# Redesigning a nanobody against a bacterial DNA polymerase

The target was a protein from Pasteurellaceae annotated as a DNA-directed DNA polymerase, possibly a single domain of it. The binding site comprised a loop and neighboring helices.

Target sequence: MQLLDLLHPDHKLNYNRVIEVVEQSSIFTPFQWIDALLAGKVNRAKRILSGLQAEDIQPVILLRTLQRELLTILELTKPQQQVCIINALPIQQIKSEFDRLKIWQNRRPLFLTAVQRLTYQKLYEIIQELANIERLAKQEFSNNVWEKLADLSVKICS

Starting nanobody: QVQLVESGGGLVQAGGSLRLSCAASGFTYDVWRMEWYRQAPGKEREGVAFIYSNGHGTRYADSVKGRFTISRDNAKNTVYLQMNSLKPEDTAVYYCNVAVILPDGDLDEYWGQGTQVTVSA

Structure prediction before any mutation:
């Protein structure tokens, strides 16, 4: 969320509103967690996850955001000619796949890094594990969900 | 300016070995993927082997598995292709290809000029 999003026609910009936006923008977001995972930065991913937990972010938001990202990577890693599709494609076709999947230009290096660690089979296992964590989250409100998200973060980054 | 210089080609008898090198210099962008291709006379260029910049994740054409090994030396920005148990059908011009991540996050690629490998019966 940009600072200027709070400048609605019926609002006056004042010091207290600017301070509120700045304080909120200093808080971690689910996408910062995802980006750390894609980059393979396990310590940063765990630190962000702890911050999200401390702010009582609903775990279902993280689960669904991560699921969407993992399904995107799954498309990039599908088998073609017994290798993942990204490895089989000429550079221009890789660019077309990023365009088709609506992967923003500034995030493409993160995806290129991630596909070096995350095979189609590994992603399938991670997605299955994510589904199990979602089931537990619906049945329990325990710290167990957050611990499992931390464990999953390690698996994605390794 | 990026330059790719292949070396190590030559004439060898069947069953012999060669080691190809591809030295990359002048790059100002992150190297993502390094590959070897080959093209025999009258045939289309085909992929032989690739390696990601982090040294993990390798792939080989079925025709060379078990005989060829791709590796890299990060300190020298050089990729190697160790070719053992060479066969006459391995005769081709071998090309190095390097894919890089540009500052805007896009991909680009560079090709070497090729080095001839000739395997005699």
């Amino acid at each position: 969320m940009q600072l200027l999003d709070l400048l609605h026609p019926d609002h006056k910009l004042n010091y207290n509103r600017v301070i509120e936006v700045v304080e909120q923008s200093s808080i971690f977001t689910p996408f910062q967690w995802i980006d750390a995972l894609l980059a393979g930065k396990v310590n940063r991913a765990k630190r962000i996850l702890s911050g999200l937990q401390a702010e009582d972010i609903q775990p279902v938001i993280l689960l669904r955001t991560l699921q969407r990202e993992l399904l995107t990577i799954l498309e990039l890693t599908k088998p073609q000619q017994q290798v993942c599709i990204i490895n089989a494609l000429p550079i221009q076709q890789i660019k077309s796949e990023f365009d088709r999947l609506k992967i923003w230009q500034n995030r493409r290096p993160l995806f290129l890094t991630a596909v070096q660690r995350l095979t189609y089979q590994k992603l399938y296992e991670i997605i299955q594990e994510l589904a199990n964590i979602e089931r537990l989250a619906k049945q329990e409100f325990s710290n167990n969900v957050w611990e499992k998200l931390a464990d999953l973060s390690v698996k994605i980054c390794s | 300016q990026v330059q790719l210089v292949e070396s190590g080609g030559g004439l060898v008898q069947a069953g012999g070995s060669l080691r190809l090198s591809c030295a990359a210099s002048g790059f100002t962008y992150d190297v993502w993927r390094m590959e070897w291709y080959r093209q025999a006379p009258g045939k289309e260029r085909e992929g032989v082997a690739f390696i990601y910049s982090n040294g993990h994740g390798t792939r080989y054409a079925d025709s060379v598995k078990g005989r060829f090994t791709i590796s890299r030396d990060n300190a020298k920005n050089t990729v190697y292709l160790q070719m053992n148990s060479l066969k006459p059908e391995d005769t081709a011009v071998y090309y190095c290809n390097v894919a890089v991540i540009l500052p805007d996050g896009d991909l680009d690629e560079y090709w070497g000029q090729g080095t001839q490998v000739t395997v005699s019966a």

All structures and binding outcomes here came from computer prediction rather than measurement. Residues are numbered sequentially along each chain, without an antibody numbering scheme, and belong to the nanobody unless marked as the target's. The starting design served as the first lead.

## 1. Asn54His and Leu107Phe

Asn54 in CDR2 grazed target Gln116, while Leu107 in CDR3 packed against target Ile91, Ile94 and Leu112 and made a backbone hydrogen bond to target Lys95. The mutant was predicted to bind about as well as the current lead, which was retained. In a shifted pose, His54 gained a backbone hydrogen bond to target Gln116, and Phe107 kept the packing but lost its bond. The hydrophobic patch apparently tolerated an aromatic ring.

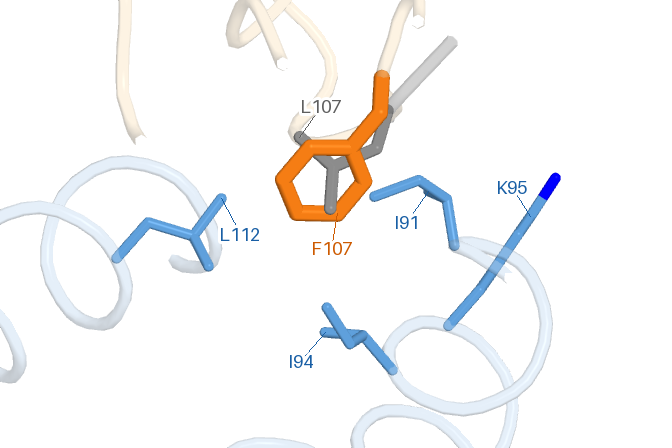
Leu107Phe beside target Ile91, Ile94, Lys95 and Leu112, with the old side chain gray, the new one orange and target residues blue. Each close-up shows one of several predicted models, with close polar atoms joined by dashes; the text goes by what most predictions agree on, which may be fewer bonds.

## 2. Tyr52Leu, Gly105Leu and Leu107Ala

Tyr52 in CDR2 hydrogen-bonded to target Asn87 and rested on target Gln116. In CDR3, Gly105 skirted target Gln105, Arg108 and Pro109, and Leu107 covered the hydrophobic patch. Benchmarked against the current lead, this mutant ranked far lower for predicted binding. It could not be placed reliably, possibly because it lacked both the tyrosine hydroxyl and the bulk at 107.

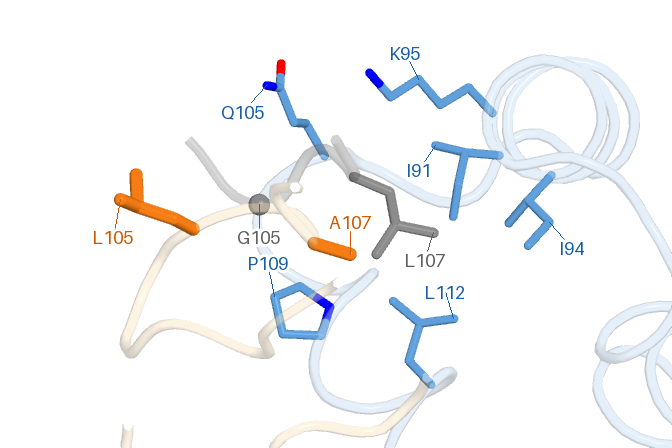
Leu107Ala and Gly105Leu with target Ile91, Ile94, Gln105, Pro109 and Leu112.

## 3. Phe50Leu, Asp104Ser and Leu107Ile

Phe50 in CDR2 lay against target Asn87, the backbone of Asp104 in CDR3 bonded to target Gln105, and Leu107 sat on the patch. The computed verdict was an improved binder, which became the current lead. Leu50 met target Ile86, Ser104 kept the backbone bond, and Ile107 packed on target Ile91 and Leu112. The pose shifted, bringing Trp32 onto target Ile91 and letting Ser53 and Asn54 hydrogen-bond to target Gln116. This reseating may have mattered more than any single side chain.

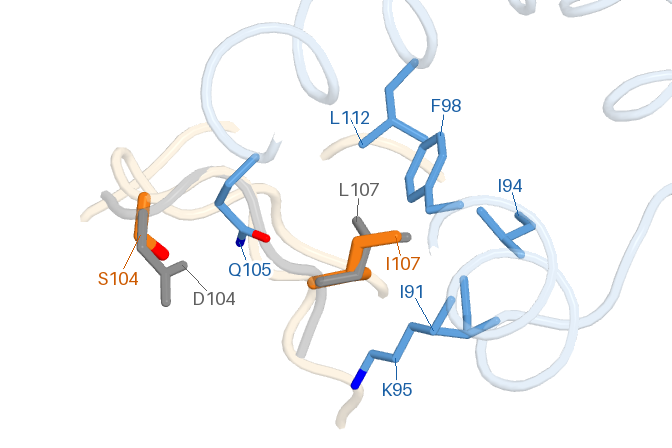
Leu107Ile and Asp104Ser with target Ile91, Ile94, Lys95, Gln105 and Leu112.

## 4. Asp30Glu and Gly105Asp

Asp30 in CDR1 had no lasting contact, and Gly105 only brushed the target. The mutant was expected to bind more avidly than the current lead and replaced it. Glu30 remained free, whereas Asp105 packed against target Gln105 and Pro109, making it the likelier contributor. Glu109 gained a hydrogen bond to target Gln92, and Ile107 exchanged its bond to target Lys95 for packing.

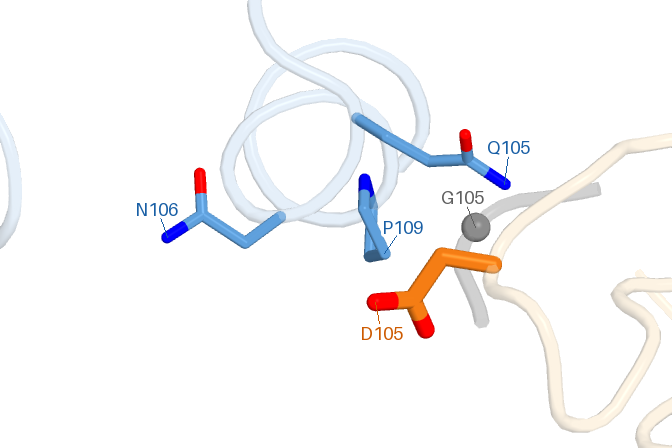
Gly105Asp with target Gln105, Asn106 and Pro109.

## 5. Asp106Gly and Glu109Ser

In CDR3, Asp106 hydrogen-bonded to target Gln105, while Glu109 lay on target Ile91 and bonded to target Gln92. Against the current lead, the mutant ranked far lower for predicted binding. Both replacements merely grazed the target, and Asp105 left target Pro109. Shortening the two acidic side chains probably deprived the loop of polar anchors.

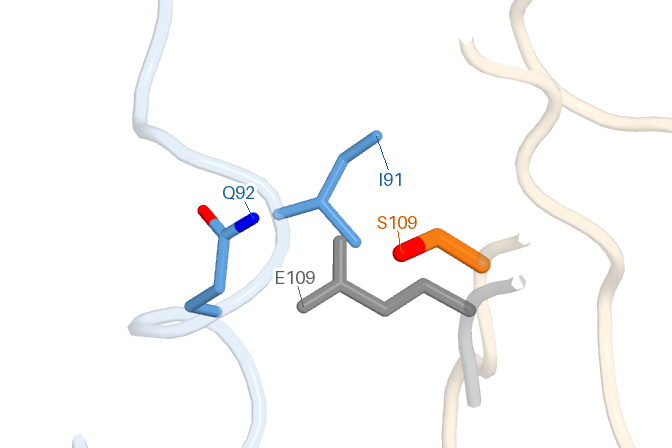
Glu109Ser with target Ile91 and Gln92.

## 6. Leu50Ser, Tyr52Trp and Ile101Met

Leu50 touched target Ile86, Tyr52 target Gln116, and Ile101 in CDR3 target Leu112. The predicted verdict was a severely impaired binder. No dependable pose emerged, so the cause was uncertain, although serine offered less hydrophobic surface and tryptophan demanded more room.

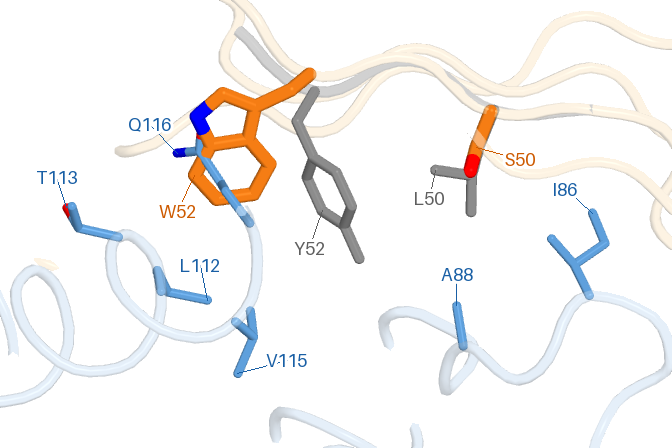
Tyr52Trp and Leu50Ser, overlaid on the lead's pose, with target Ile86, Ala88, Leu112 and Gln116.

## 7. Ser53Arg and Asp106Ser

Ser53 in CDR2 hydrogen-bonded to target Gln116, and Asp106 to target Gln105. The mutant was expected to bind far less avidly than the current lead. Its position on the target was unresolved. Both mutations made the nanobody more positive, which may have been unfavorable at a site bearing lysine and arginine.

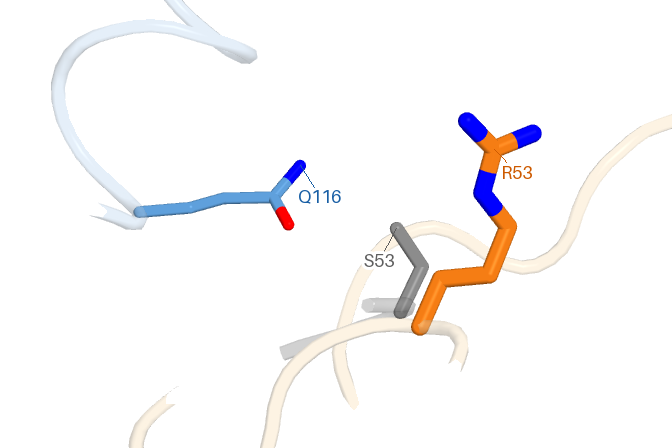
Ser53Arg, overlaid on the lead's pose, with target Gln116.

## 8. Ser104Asp and Asp105Gly

The backbone of Ser104 bonded to target Gln105, and Asp105 packed on target Gln105 and Pro109. Benchmarked against the current lead, this return to the starting residues ranked lower for predicted binding. Asp104 kept the backbone bond, but Gly105 made only glancing contact and Glu109 released target Gln92. A restored salt bridge from Asp106 to target Lys95 did not compensate, suggesting that the acid served better at 105 than at 104.

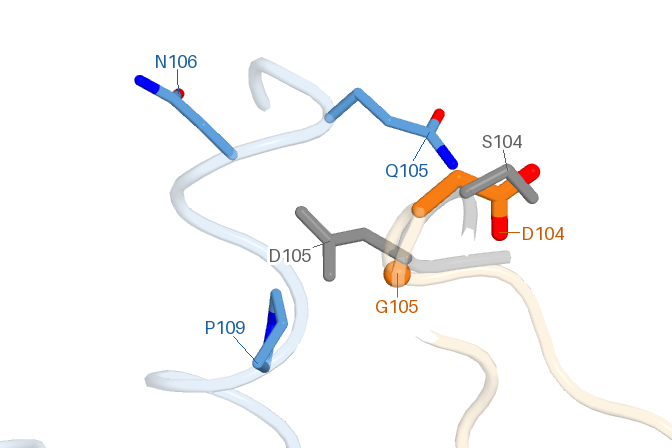
Asp105Gly and Ser104Asp with target Gln105, Asn106 and Pro109.

## 9. Asn97Phe and Glu109Leu

Asn97, at the base of CDR3, lightly touched target Ile91, while Glu109 contacted target Ile91 and Gln92. The computed verdict was a greatly impaired binder. No convincing complex formed. Leucine could not supply the glutamate's hydrogen bond, and phenylalanine may have crowded the loop's base.

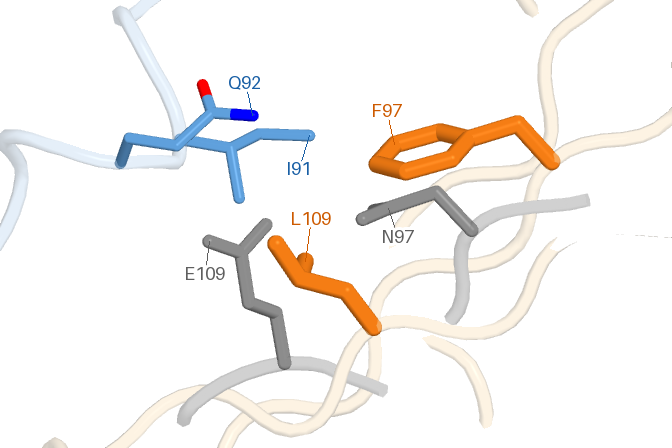
Glu109Leu and Asn97Phe with target Ile91 and Gln92.

## 10. Tyr52Ala, Ala99Arg and Ile107Asn

Tyr52 rested on target Gln116, Ala99 in CDR3 on target Ile91, and Ile107 on target Ile91, Lys95 and Leu112. The mutant was predicted to bind less avidly than the current lead. In a shifted pose, Ala52 met target Asn87 and Arg99 still reached target Ile91, but Asn107 lost steady contact, as might be expected of a polar residue facing a hydrophobic patch. Trp32 also lost its bond to the backbone of target Leu112.

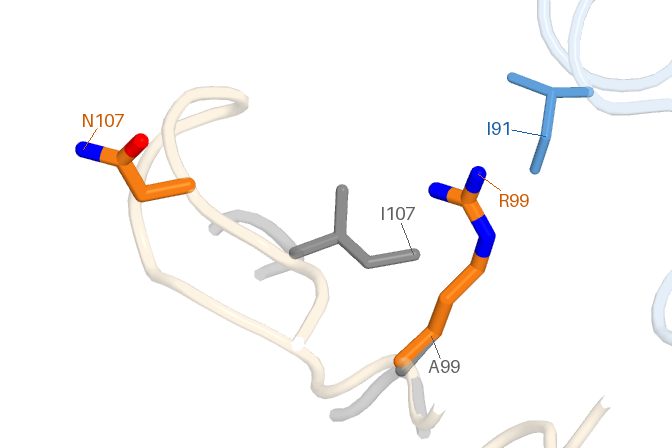
Ile107Asn and Ala99Arg with target Ile91, the old binder overlaid on the new pose.

## 11. Gly47Leu and Asn54Met

Framework residue Gly47 skimmed target Ile85 and Ile86, while Asn54 packed on target Gln116 and bonded to it through the backbone. Compared with the current lead, the mutant ranked lower for predicted binding. Leu47 made no steady contact, and Met54 preserved the asparagine's interactions. Glu109 lost its bond to target Gln92, but the local contacts did not explain the decline.

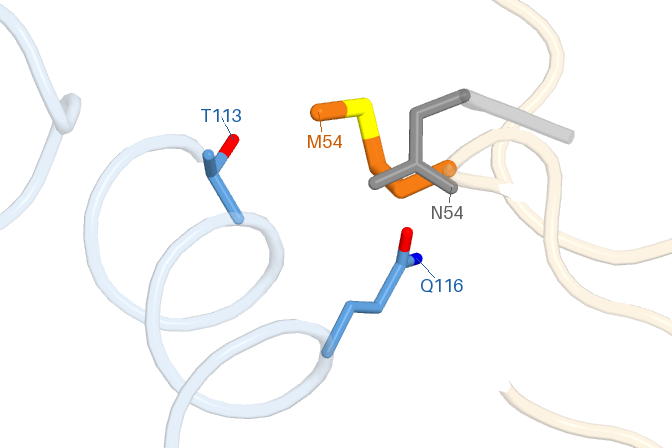
Asn54Met with target Thr113 and Gln116.

## 12. Tyr52Met, Asn97Arg and Ile101Val

Tyr52 lay on target Gln116, Asn97 near target Ile91, and Ile101 on target Leu112. The predicted verdict was a much poorer binder. Without a trustworthy pose, the lost ring, added charge and shortened side chain all remained possible causes.

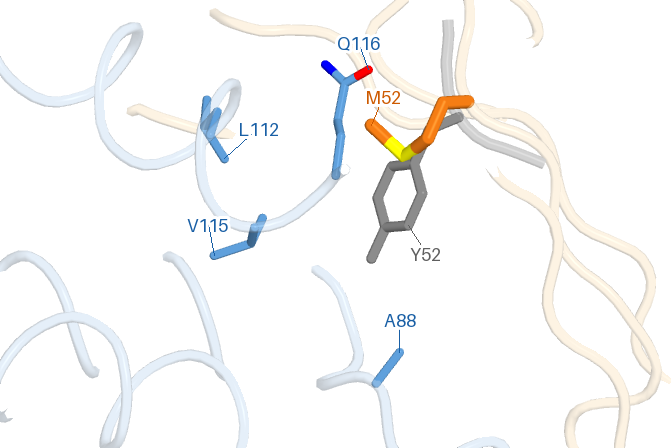
Tyr52Met, overlaid on the lead's pose, with target Ala88, Leu112, Val115 and Gln116.

## 13. Ser53Ala, Ser104Asp and Asp105Gly

Ser53 hydrogen-bonded to target Gln116, while Ser104 and Asp105 engaged target Gln105. The mutant was expected to bind less avidly than the current lead. Ala53 lost the hydrogen bond, and Gly105 again made little contact. Because mutant 8 had declined with Ser53 intact, the missing hydroxyl was not needed to explain the result.

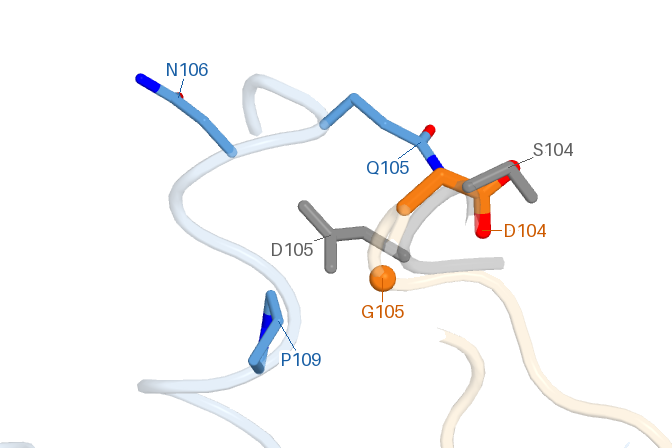
Asp105Gly and Ser104Asp with target Gln105, Asn106 and Pro109.

## 14. Ile101Phe, Ser104Gln and Asp105Leu

Ile101 packed on target Leu112, Ser104 bonded to target Gln105, and Asp105 lay against target Gln105 and Pro109. Benchmarked against the current lead, the mutant ranked far lower for predicted binding. Phe101 added target Pro109 to its contacts and Leu105 added target Asn106, while the backbone bond to target Gln105 passed from 104 to 105. Broader contact thus did not ensure a gain, perhaps because leucine suited these polar neighbors poorly.

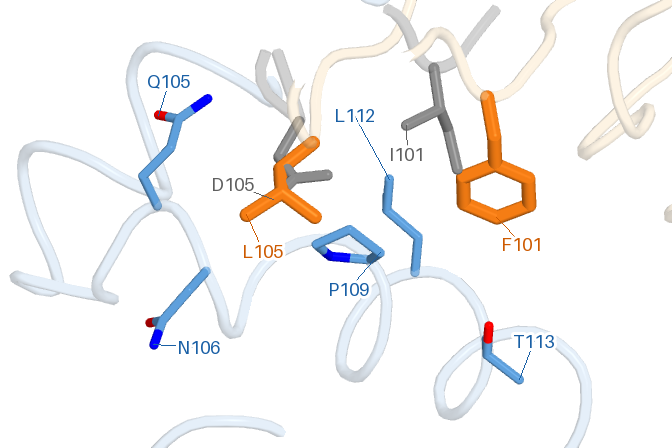
Asp105Leu and Ile101Phe with target Gln105, Asn106, Pro109 and Leu112.

## 15. Gly47Phe, Ser104Ala and Asp108Gly

Gly47 skimmed target Ile85 and Ile86, Ser104 bonded to target Gln105, and Asp108 in CDR3 brushed target Ile91 and Lys95. The computed verdict was a severely impaired binder. Phe47 packed on target Ile86, apparently displacing Leu50 and Arg59 from it. Ala104 lost the backbone bond, and Gly108 lost contact and may have loosened the loop.

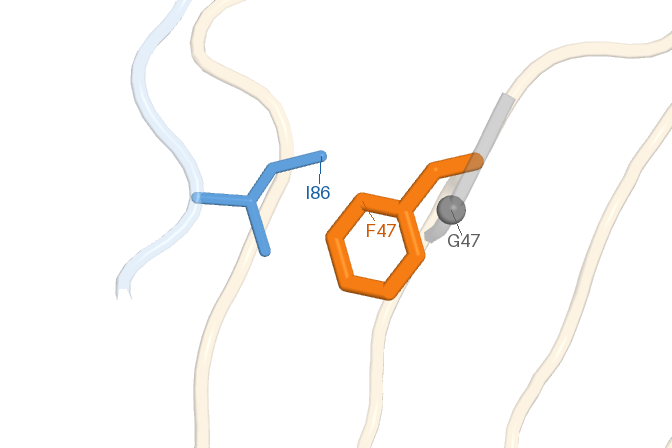
Gly47Phe with target Ile86.

## 16. Gly47Met and Ala99Val

Gly47 lay at the edge of the target loop, and Ala99 touched target Ile91. The mutant was predicted to bind more avidly than the current lead and succeeded it. Met47 made no steady contact, while Val99 stayed on target Ile91, where its larger nonpolar side chain plausibly fitted more snugly. The pose shifted: Trp32 left target Ile91 and Val115, reached target Asn87 and bonded to target Gln116, and Arg33 bonded to the backbone of target Asn87. Either mutation could have driven this rearrangement.

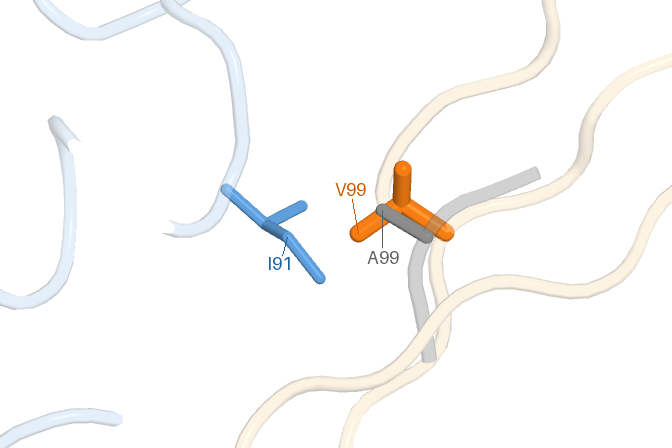
Ala99Val with target Ile91.

## 17. Asp105Glu and Asp106Asn

Asp105 now packed on target Gln105, Asn106 and Pro109, and Asp106 formed a salt bridge with target Lys95. Against the current lead, the mutant ranked lower for predicted binding. Glu105 retained contact with the same residues, but the nanobody's new Asn106 only grazed target Gln105. Losing the salt bridge was the likelier cause.

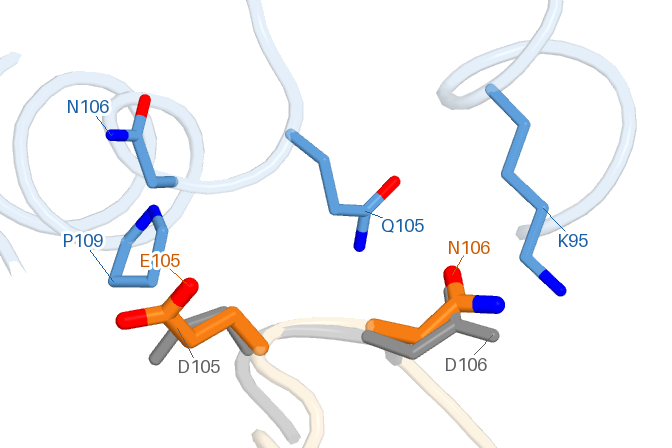
Asp105Glu and Asp106Asn with target Lys95, Gln105, Asn106 and Pro109.

## What the target favored

Mutant 16 was the best design, carrying Asp30Glu, Gly47Met, Phe50Leu, Ala99Val, Asp104Ser, Gly105Asp and Leu107Ile. Its predicted binding far exceeded that of the starting nanobody, although its modelled interface was only moderately certain.

Final nanobody: QVQLVESGGGLVQAGGSLRLSCAASGFTYEVWRMEWYRQAPGKEREMVALIYSNGHGTRYADSVKGRFTISRDNAKNTVYLQMNSLKPEDTAVYYCNVVVILPSDDIDEYWGQGTQVTVSA

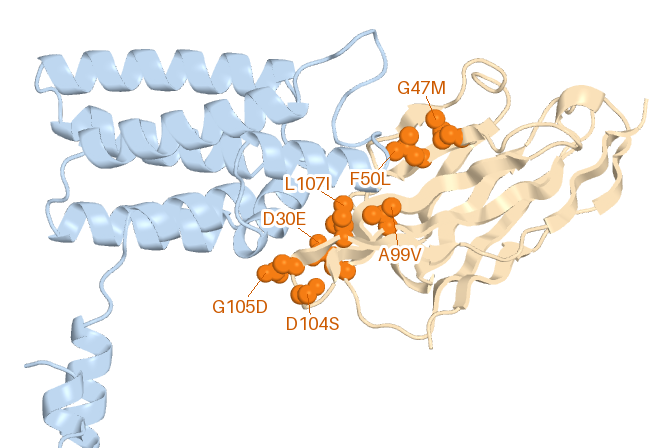
The final complex, with the target pale blue, the nanobody pale orange and side chains that differ from the start as orange spheres.

The predictions favored nonpolar cover for target Ile91, Ile94 and Leu112, supplied by Trp32, Val99, Ile101 and Ile107. Around this patch they favored acidic residues: Asp105 beside target Gln105 and Pro109, Asp106 paired with target Lys95, and Glu109 beside target Ile91. Arg33, Tyr52, Ser53 and Asn54 provided hydrogen bonds around target Asn87 and Gln116.

Mutations were always tested in combination, so the warnings apply less certainly to any single position. The predictions disfavored mutants that replaced Tyr52 or Ile101, removed the acid at 105, 106 or 109, enlarged Asn97, introduced arginine, or placed a small or polar residue at 107.